A helical surface that mixes charged and nonpolar side chains sets a binder two tasks at once: it must cover the greasy patches while finding partners for any polar groups it takes out of water. The site here, where leucines lie among glutamates, glutamines and an arginine, belongs to a Cyanophyceae protein annotated as isopropylmalate/homocitrate/citramalate synthase. The sequence may represent just one domain.

Target sequence: MPEQQKEEFFYPTAHYRGEFTPENLAFNANLQEFAQRVSLLCGLETSGKIPPGEAYNQIKALWHELKESKKNLLDRIDTEDS

Starting nanobody (VHH): QVQLVESGGGLVQAGGSLRLSCAASGRTLVTYSMGWFRQAPGKEREFVAAINFNGRNTYYADSVKGRFTISRDNAKNTVYLQMNSLKPEDTAVYYCAAGKRLGGLRLESDYDYWGQGTQVTVSS

Folding the sequences together gives this model.
Amino acid sequence: MPEQQKEEFFYPTAHYRGEFTPENLAFNANLQEFAQRVSLLCGLETSGKIPPGEAYNQIKALWHELKESKKNLLDRIDTEDS
Amino acid sequence: QVQLVESGGGLVQAGGSLRLSCAASGRTLVTYSMGWFRQAPGKEREFVAAINFNGRNTYYADSVKGRFTISRDNAKNTVYLQMNSLKPEDTAVYYCAAGKRLGGLRLESDYDYWGQGTQVTVSS
């Protein structure tokens, strides 16, 4: 896992036994980051620190980044096999 | 329109310390992850350190672990690189970078905006 899952899972869910692969853990972390960044962008727009168009465009770019994260981690194609 | 401005570079003796700053202007980058790269003359630019947008995840090149510390102050829209126990091999132009990439922070392609660089020279 490239993010180095050395950080402890600070709040592990009891009995949740989904597939804890490095790729799934990394994607879950990226999904949590995506949500946090969207929330921050909303707050910046509400407080007038960025205009609505900028908030929209940054959220659109974040969605693109989440799609790339999914492609790289969940749809993983091992390029080293080639 | 987006400008990253590095400061704090200069000449320092081996064993010394410097603190680099990178301030964003023109647009807030508080929701971005930030990184530091460096390039010595005749060499490719290499990763030094990165910090996630919320400050919870930091990453370092092996050559600087334990000596360099990256941090950020979102209120000032600024990222810092504290450089301790400096060695002549740390001599380089240091670049600040900002990016929206989720997860990956070690590659140049993970970053969308780059500063002009600040020279750090470590003399023996």

Every effect reported here rests on how a structure prediction model rates the interface, so structures and outcomes alike are computed, not measured. Numbering runs sequentially along each chain and follows no antibody scheme. Each variant is made from the parent, the best design so far, and compared with it. The first parent is the starting nanobody, which the model cannot place on the target with confidence.

With Lys100→Thr in the binder's CDR3, predicted binding is essentially unchanged. A long cationic side chain becomes short and neutral, but neither design has a reliable pose from which to read contacts. The parent stays.

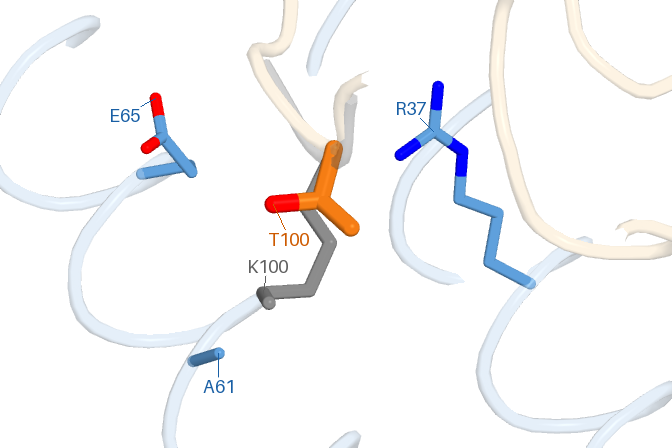
Lys100→Thr near target Arg37, Ala61 and Glu65, with the old side chain gray, the new one orange and target residues blue. In every panel, a dashed line is a polar contact in that particular model; some don't hold up in repeat predictions, and the text doesn't count them.

Thr31→Ile in CDR1, together with Arg56→Thr in CDR2, comes out ahead in the prediction. A defined pose now appears, in which Ile31 lies against target Arg37, Leu41 and Gln58 and makes a backbone hydrogen bond to Arg37. Binder Thr56 has no consistent partner. Replacing a hydroxyl with hydrocarbon plausibly suits the surface around target Leu41, though removing the arginine's charge may also matter, and the pair cannot be separated. Both changes are carried forward.

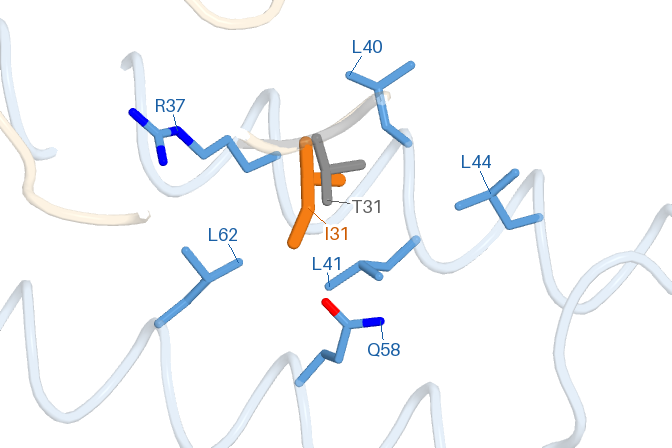
Thr31→Ile among target Arg37, Leu40, Leu41, Leu44, Gln58 and Leu62.

The variant with Ile31→Phe in CDR1 and Arg101→Ser in CDR3 is expected to be a weaker binder. In the parent, both positions make backbone hydrogen bonds to target Arg37, while the variant has no dependable placement. The ring may be too bulky for the space isoleucine fills, or serine may support the loop less well.

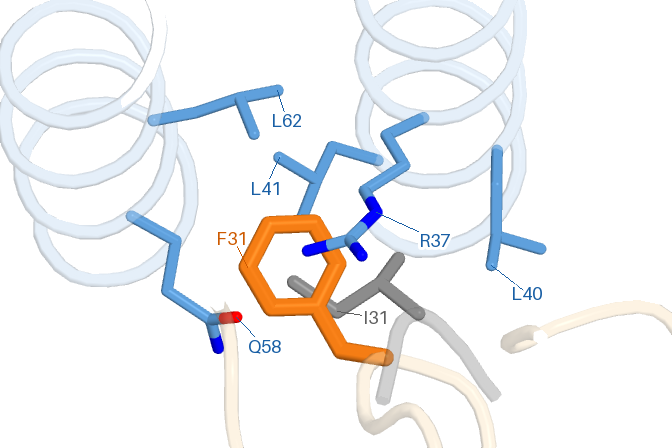
Ile31→Phe beside target Arg37, Leu40, Leu41, Gln58 and Leu62.

Gly103→Ala in CDR3 reduces predicted binding. The glycine only grazes target Asn30 and Glu33, and with alanine the pose becomes uncertain. Such faint contacts explain little; perhaps the loop needs glycine's backbone freedom or lacks room for a methyl group.

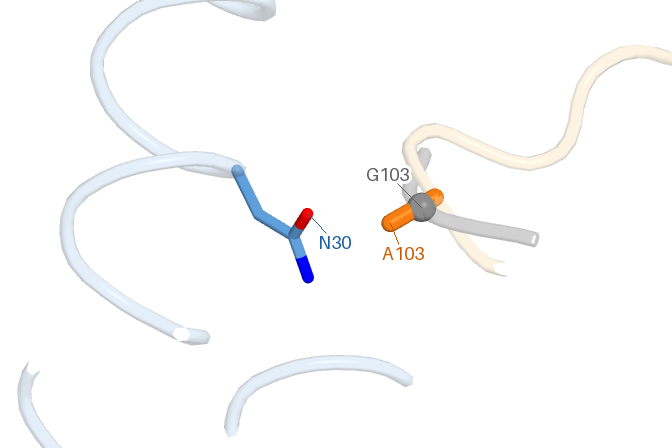
Gly103→Ala next to target Asn30.

Combining Phe53→Gln in CDR2 with Leu102→Phe in CDR3 puts the variant far behind in the prediction. The parent's Phe53 covers target Glu33, Gln36, Arg37 and Leu40, and its Leu102 nestles among target Asn30, Glu33, Phe34, Glu65 and Leu66. With one made polar and the other enlarged, the model no longer settles on an arrangement. Either change could be responsible.

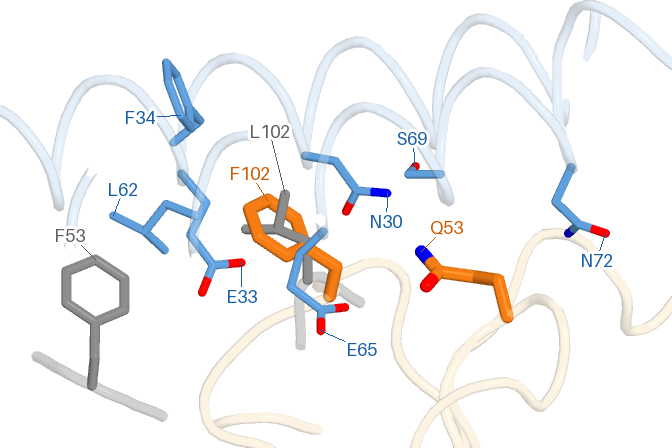
Leu102→Phe and Phe53→Gln, with target residues including Asn30, Glu33, Phe34 and Glu65.

Tyr32→Arg in CDR1 plus Asn54→Gly in CDR2 is much less likely to bind, by the model. In the parent, Tyr32 merely brushes target Gln58, whereas Asn54 hydrogen-bonds to target Gln36. The variant cannot be placed reliably. Glycine has no amide side chain to offer, and the added arginine may be unwelcome near target Arg37.

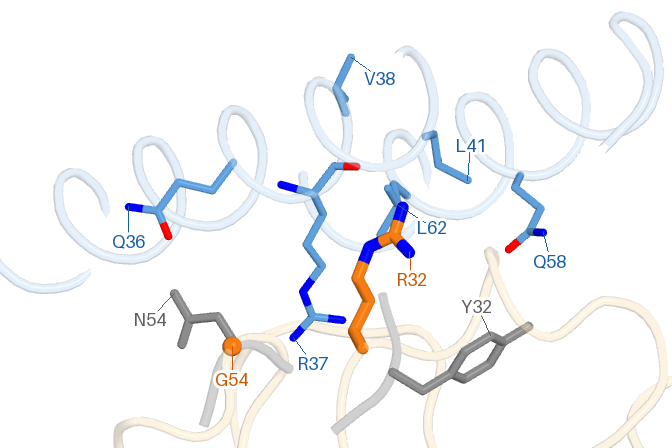
Tyr32→Arg and Asn54→Gly laid onto the parent's pose, near target Gln36, Arg37, Leu41 and Gln58.

With Phe53→Leu and Gly103→Lys, the nanobody is predicted to bind far more weakly. No trustworthy pose remains. Leucine is still nonpolar but lacks the flat face that the ring lays across the target helix, while lysine adds bulk and charge where even alanine is disfavored. The pairing leaves open whether leucine alone would be tolerated.

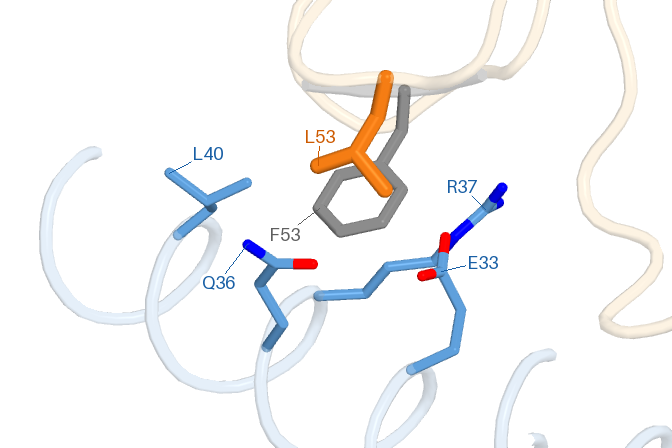
Phe53→Leu against target Glu33, Gln36, Arg37 and Leu40.

Ile31→Leu with Asn54→Arg comes out behind in the prediction. The parent's packing at target Leu41 and hydrogen bond to target Gln36 give way to an uncertain complex. Leucine branches at a different carbon and may fit less snugly, and arginine may be too long to reproduce asparagine's bond.

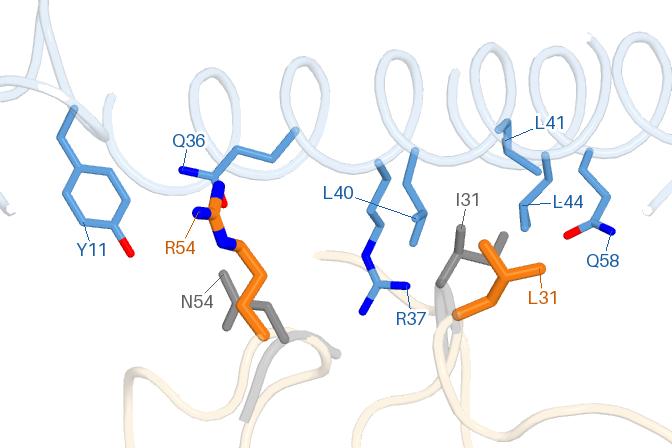
Ile31→Leu and Asn54→Arg, with target residues including Gln36, Arg37, Leu41 and Gln58.

Arg27→Lys in CDR1 and Arg101→Tyr in CDR3 together greatly reduce predicted binding. The parent's Arg27 forms a salt bridge with target Glu54, and its Arg101 has the backbone bond to target Arg37; the variant lacks a credible pose. Lysine keeps the charge with less reach, while tyrosine gives up the charge entirely.

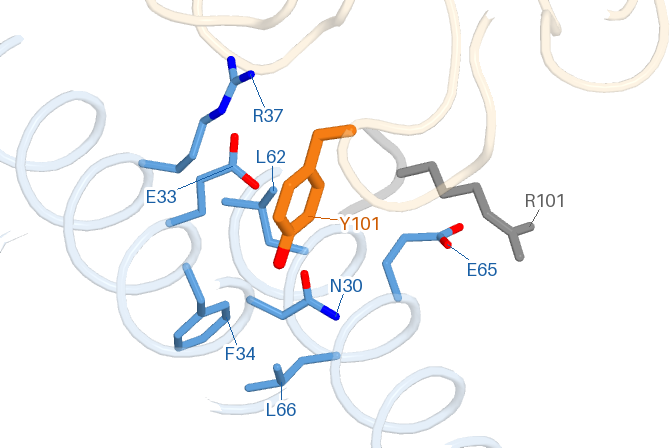
Arg101→Tyr amid target residues including Glu33, Phe34, Arg37 and Glu65.

Arg101→Tyr alone is expected to give a much weaker binder. The placement is again unresolved, so this change suffices for a large loss, and the effect of Arg27→Lys remains unknown. Tyrosine could in principle keep a backbone bond, which suggests that arginine's charge or shape matters near the target's glutamates.

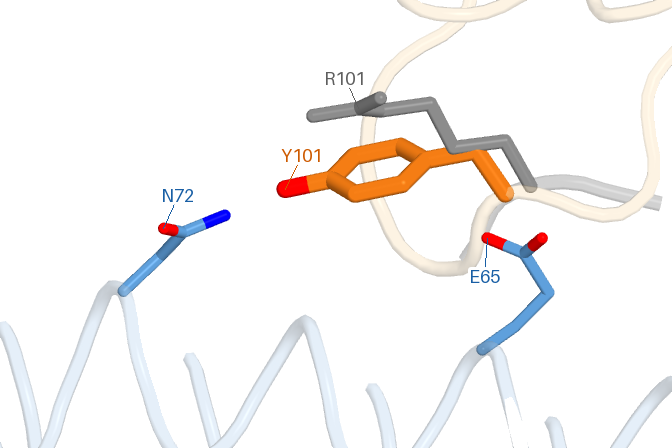
Arg101→Tyr with target Glu65 and Asn72.

The variant carrying Thr28→Tyr in CDR1 and Lys100→Leu in CDR3 is predicted to bind far more tightly. Where Thr28 hardly reaches target Leu44, Tyr28 rests against Leu44 and the target loop residues Lys49 and Ile50. Binder position 100 keeps its backbone bond to target Arg37, and its packing shifts from target Ala61 to Leu62. Both changes plausibly bury more nonpolar surface, outweighing a lost contact between binder Val30 and target Leu44, but neither can be credited alone. This becomes the parent.

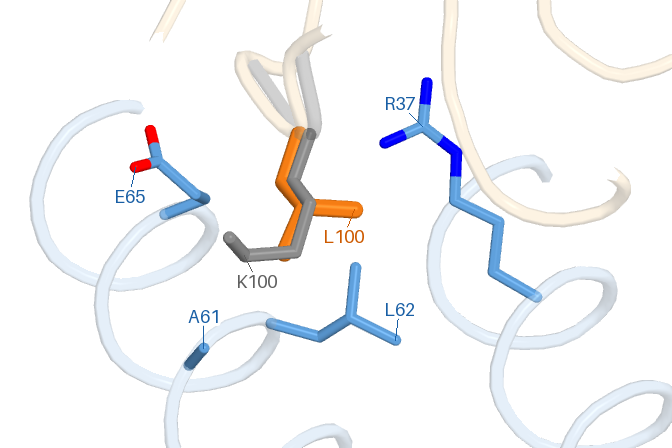
Lys100→Leu beside target Arg37, Ala61, Leu62 and Glu65.

Gly99→Arg and Arg101→Lys, both in CDR3, leave the design much less likely to bind, by the model. In the new parent, Arg101 forms a salt bridge with target Glu65 and Gly99 skims target Arg37. The variant has no well-defined pose. An arginine at binder position 99 could crowd and repel target Arg37, and lysine may not match the geometry of the bridge.

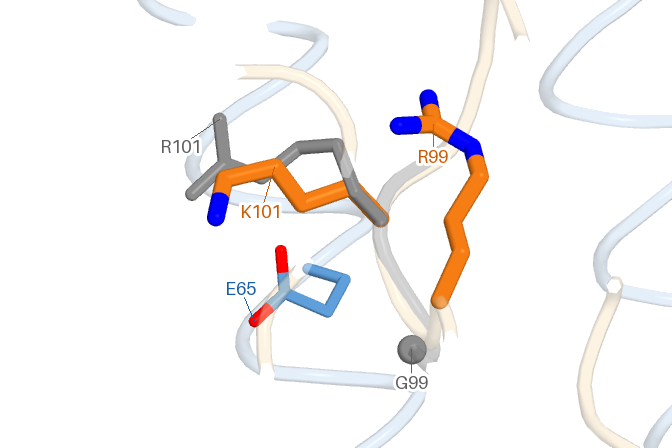
Arg101→Lys and Gly99→Arg with target Glu65.

Predicted binding is sharply reduced by Phe53→Asp. The ring's packing across target Glu33, Gln36, Arg37 and Leu40 is replaced by no reliable arrangement at all. Although target Arg37 might seem to invite a carboxylate, this patch appears to favor nonpolar cover, and target Glu33 may repel the new charge.

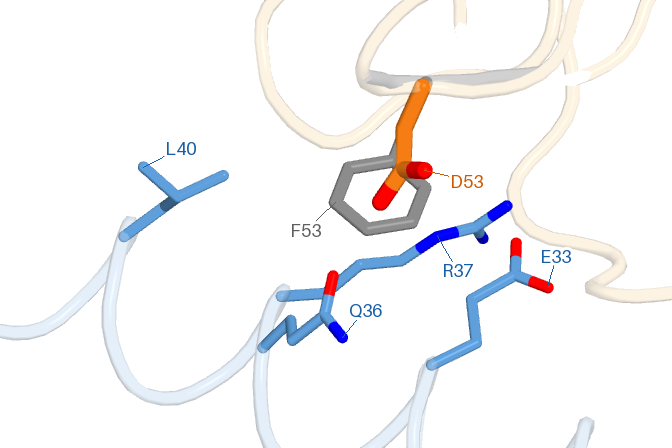
Phe53→Asp laid onto the parent's pose, facing target Glu33, Gln36, Arg37 and Leu40.

Tyr28→Trp paired with Phe53→Asn comes out far behind in the prediction. Trp28 keeps target Leu44 but loses Lys49 and Ile50, and Asn53 makes only glancing contact with target Gln36, Arg37 and Leu40. Binder Val30 also leaves target Leu40, and binder Asn54 loses its bond to target Gln36. The interface seems to loosen along both loops, with each change's share unknown.

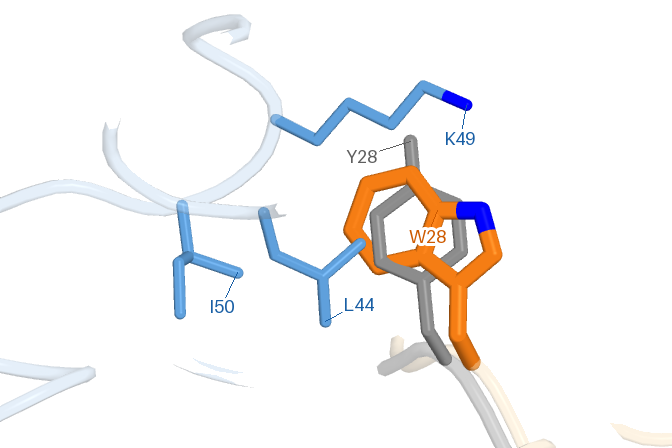
Tyr28→Trp at target Leu44, Lys49 and Ile50.

A nanobody with Leu100→Phe and Arg101→Asn is predicted to bind much more weakly. Phe100 retains the backbone bond to target Arg37 and spreads over target Gln58, Ala61, Leu62 and Glu65. Asn101, however, forfeits the salt bridge and only grazes target Glu33, Arg37 and Glu65, while binder Ile31 stops packing against Arg37. The ring's wider footprint apparently does not make up for these losses, and its bulk may contribute to them.

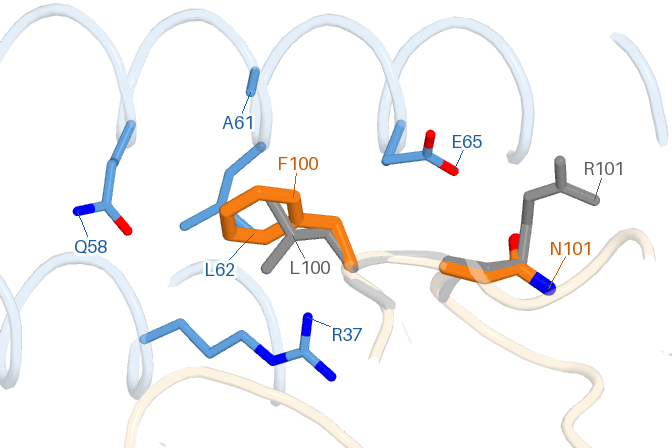
Leu100→Phe and Arg101→Asn among target Arg37, Gln58, Ala61, Leu62 and Glu65.

Leu102→Gln in CDR3 improves predicted binding. Glutamine keeps leucine's packing against target Asn30 and Leu66, gives up that against Phe34 and Glu65, and adds hydrogen bonds to target Glu33 and the backbone of Asn30. This niche is partly polar, and an amide probably satisfies groups that leucine can only cover. The change is carried forward.

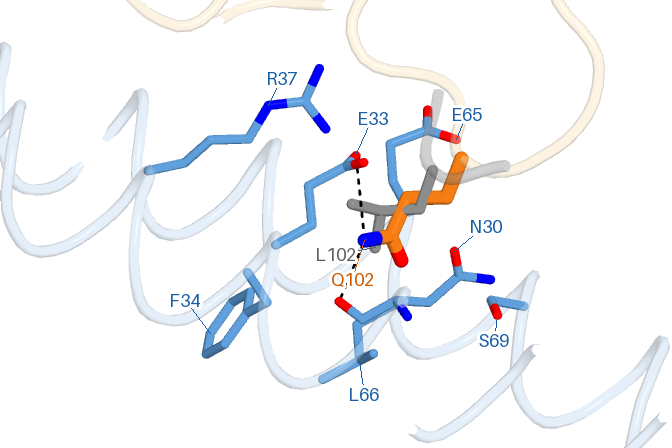
Leu102→Gln with target residues including Asn30, Glu33, Phe34 and Leu66.

That variant is the best overall. It carries Thr28→Tyr, Thr31→Ile, Arg56→Thr, Lys100→Leu and Leu102→Gln and is expected to be a far stronger binder than the start, although its modelled interface is only moderately confident.

Final sequence: QVQLVESGGGLVQAGGSLRLSCAASGRYLVIYSMGWFRQAPGKEREFVAAINFNGTNTYYADSVKGRFTISRDNAKNTVYLQMNSLKPEDTAVYYCAAGLRQGGLRLESDYDYWGQGTQVTVSS

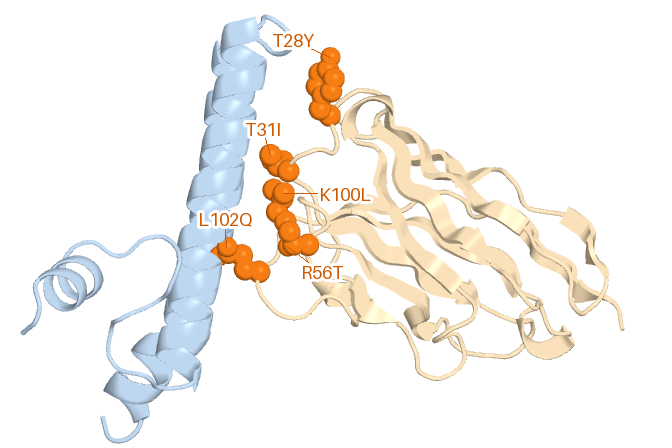
The whole final complex, with the target pale blue, the binder pale orange and the side chains that differ from the start as orange spheres.

The predictions favor a binder organized around target Arg37, with backbone hydrogen bonds from binder Ile31 and Leu100, another hydrogen bond from binder Ser33, and nonpolar cover on the neighboring leucines. That means isoleucine at binder position 31 against target Leu40, Leu41 and Leu62, valine at 30 on Leu40, leucine at 100 on Leu62, phenylalanine at 53 across the helix, and tyrosine at 28 reaching Leu44, Lys49 and Ile50. Amides suit the polar end of the site, with binder Asn54 bonding to target Gln36 and binder Gln102 to target Asn30 and Glu33. Of the retained changes, only Leu102→Gln is tested alone.

Arginine is favored at binder position 101, since every variant replacing it falls behind, yet its salt bridge is not among the final contacts and the reason stays uncertain. In that final model, binder Arg27 rests on target Gln58, and binder Asp112 lies near the like charge of target Glu65, an untested liability. The predictions argue directly against aspartate at binder position 53, tyrosine at 101 and alanine at 103. On the weaker evidence of paired changes, they also discourage other replacements for Phe53, Ile31 or Asn54, larger rings at 28, 100 and 102, and new positive charge at 32, 99 or 103.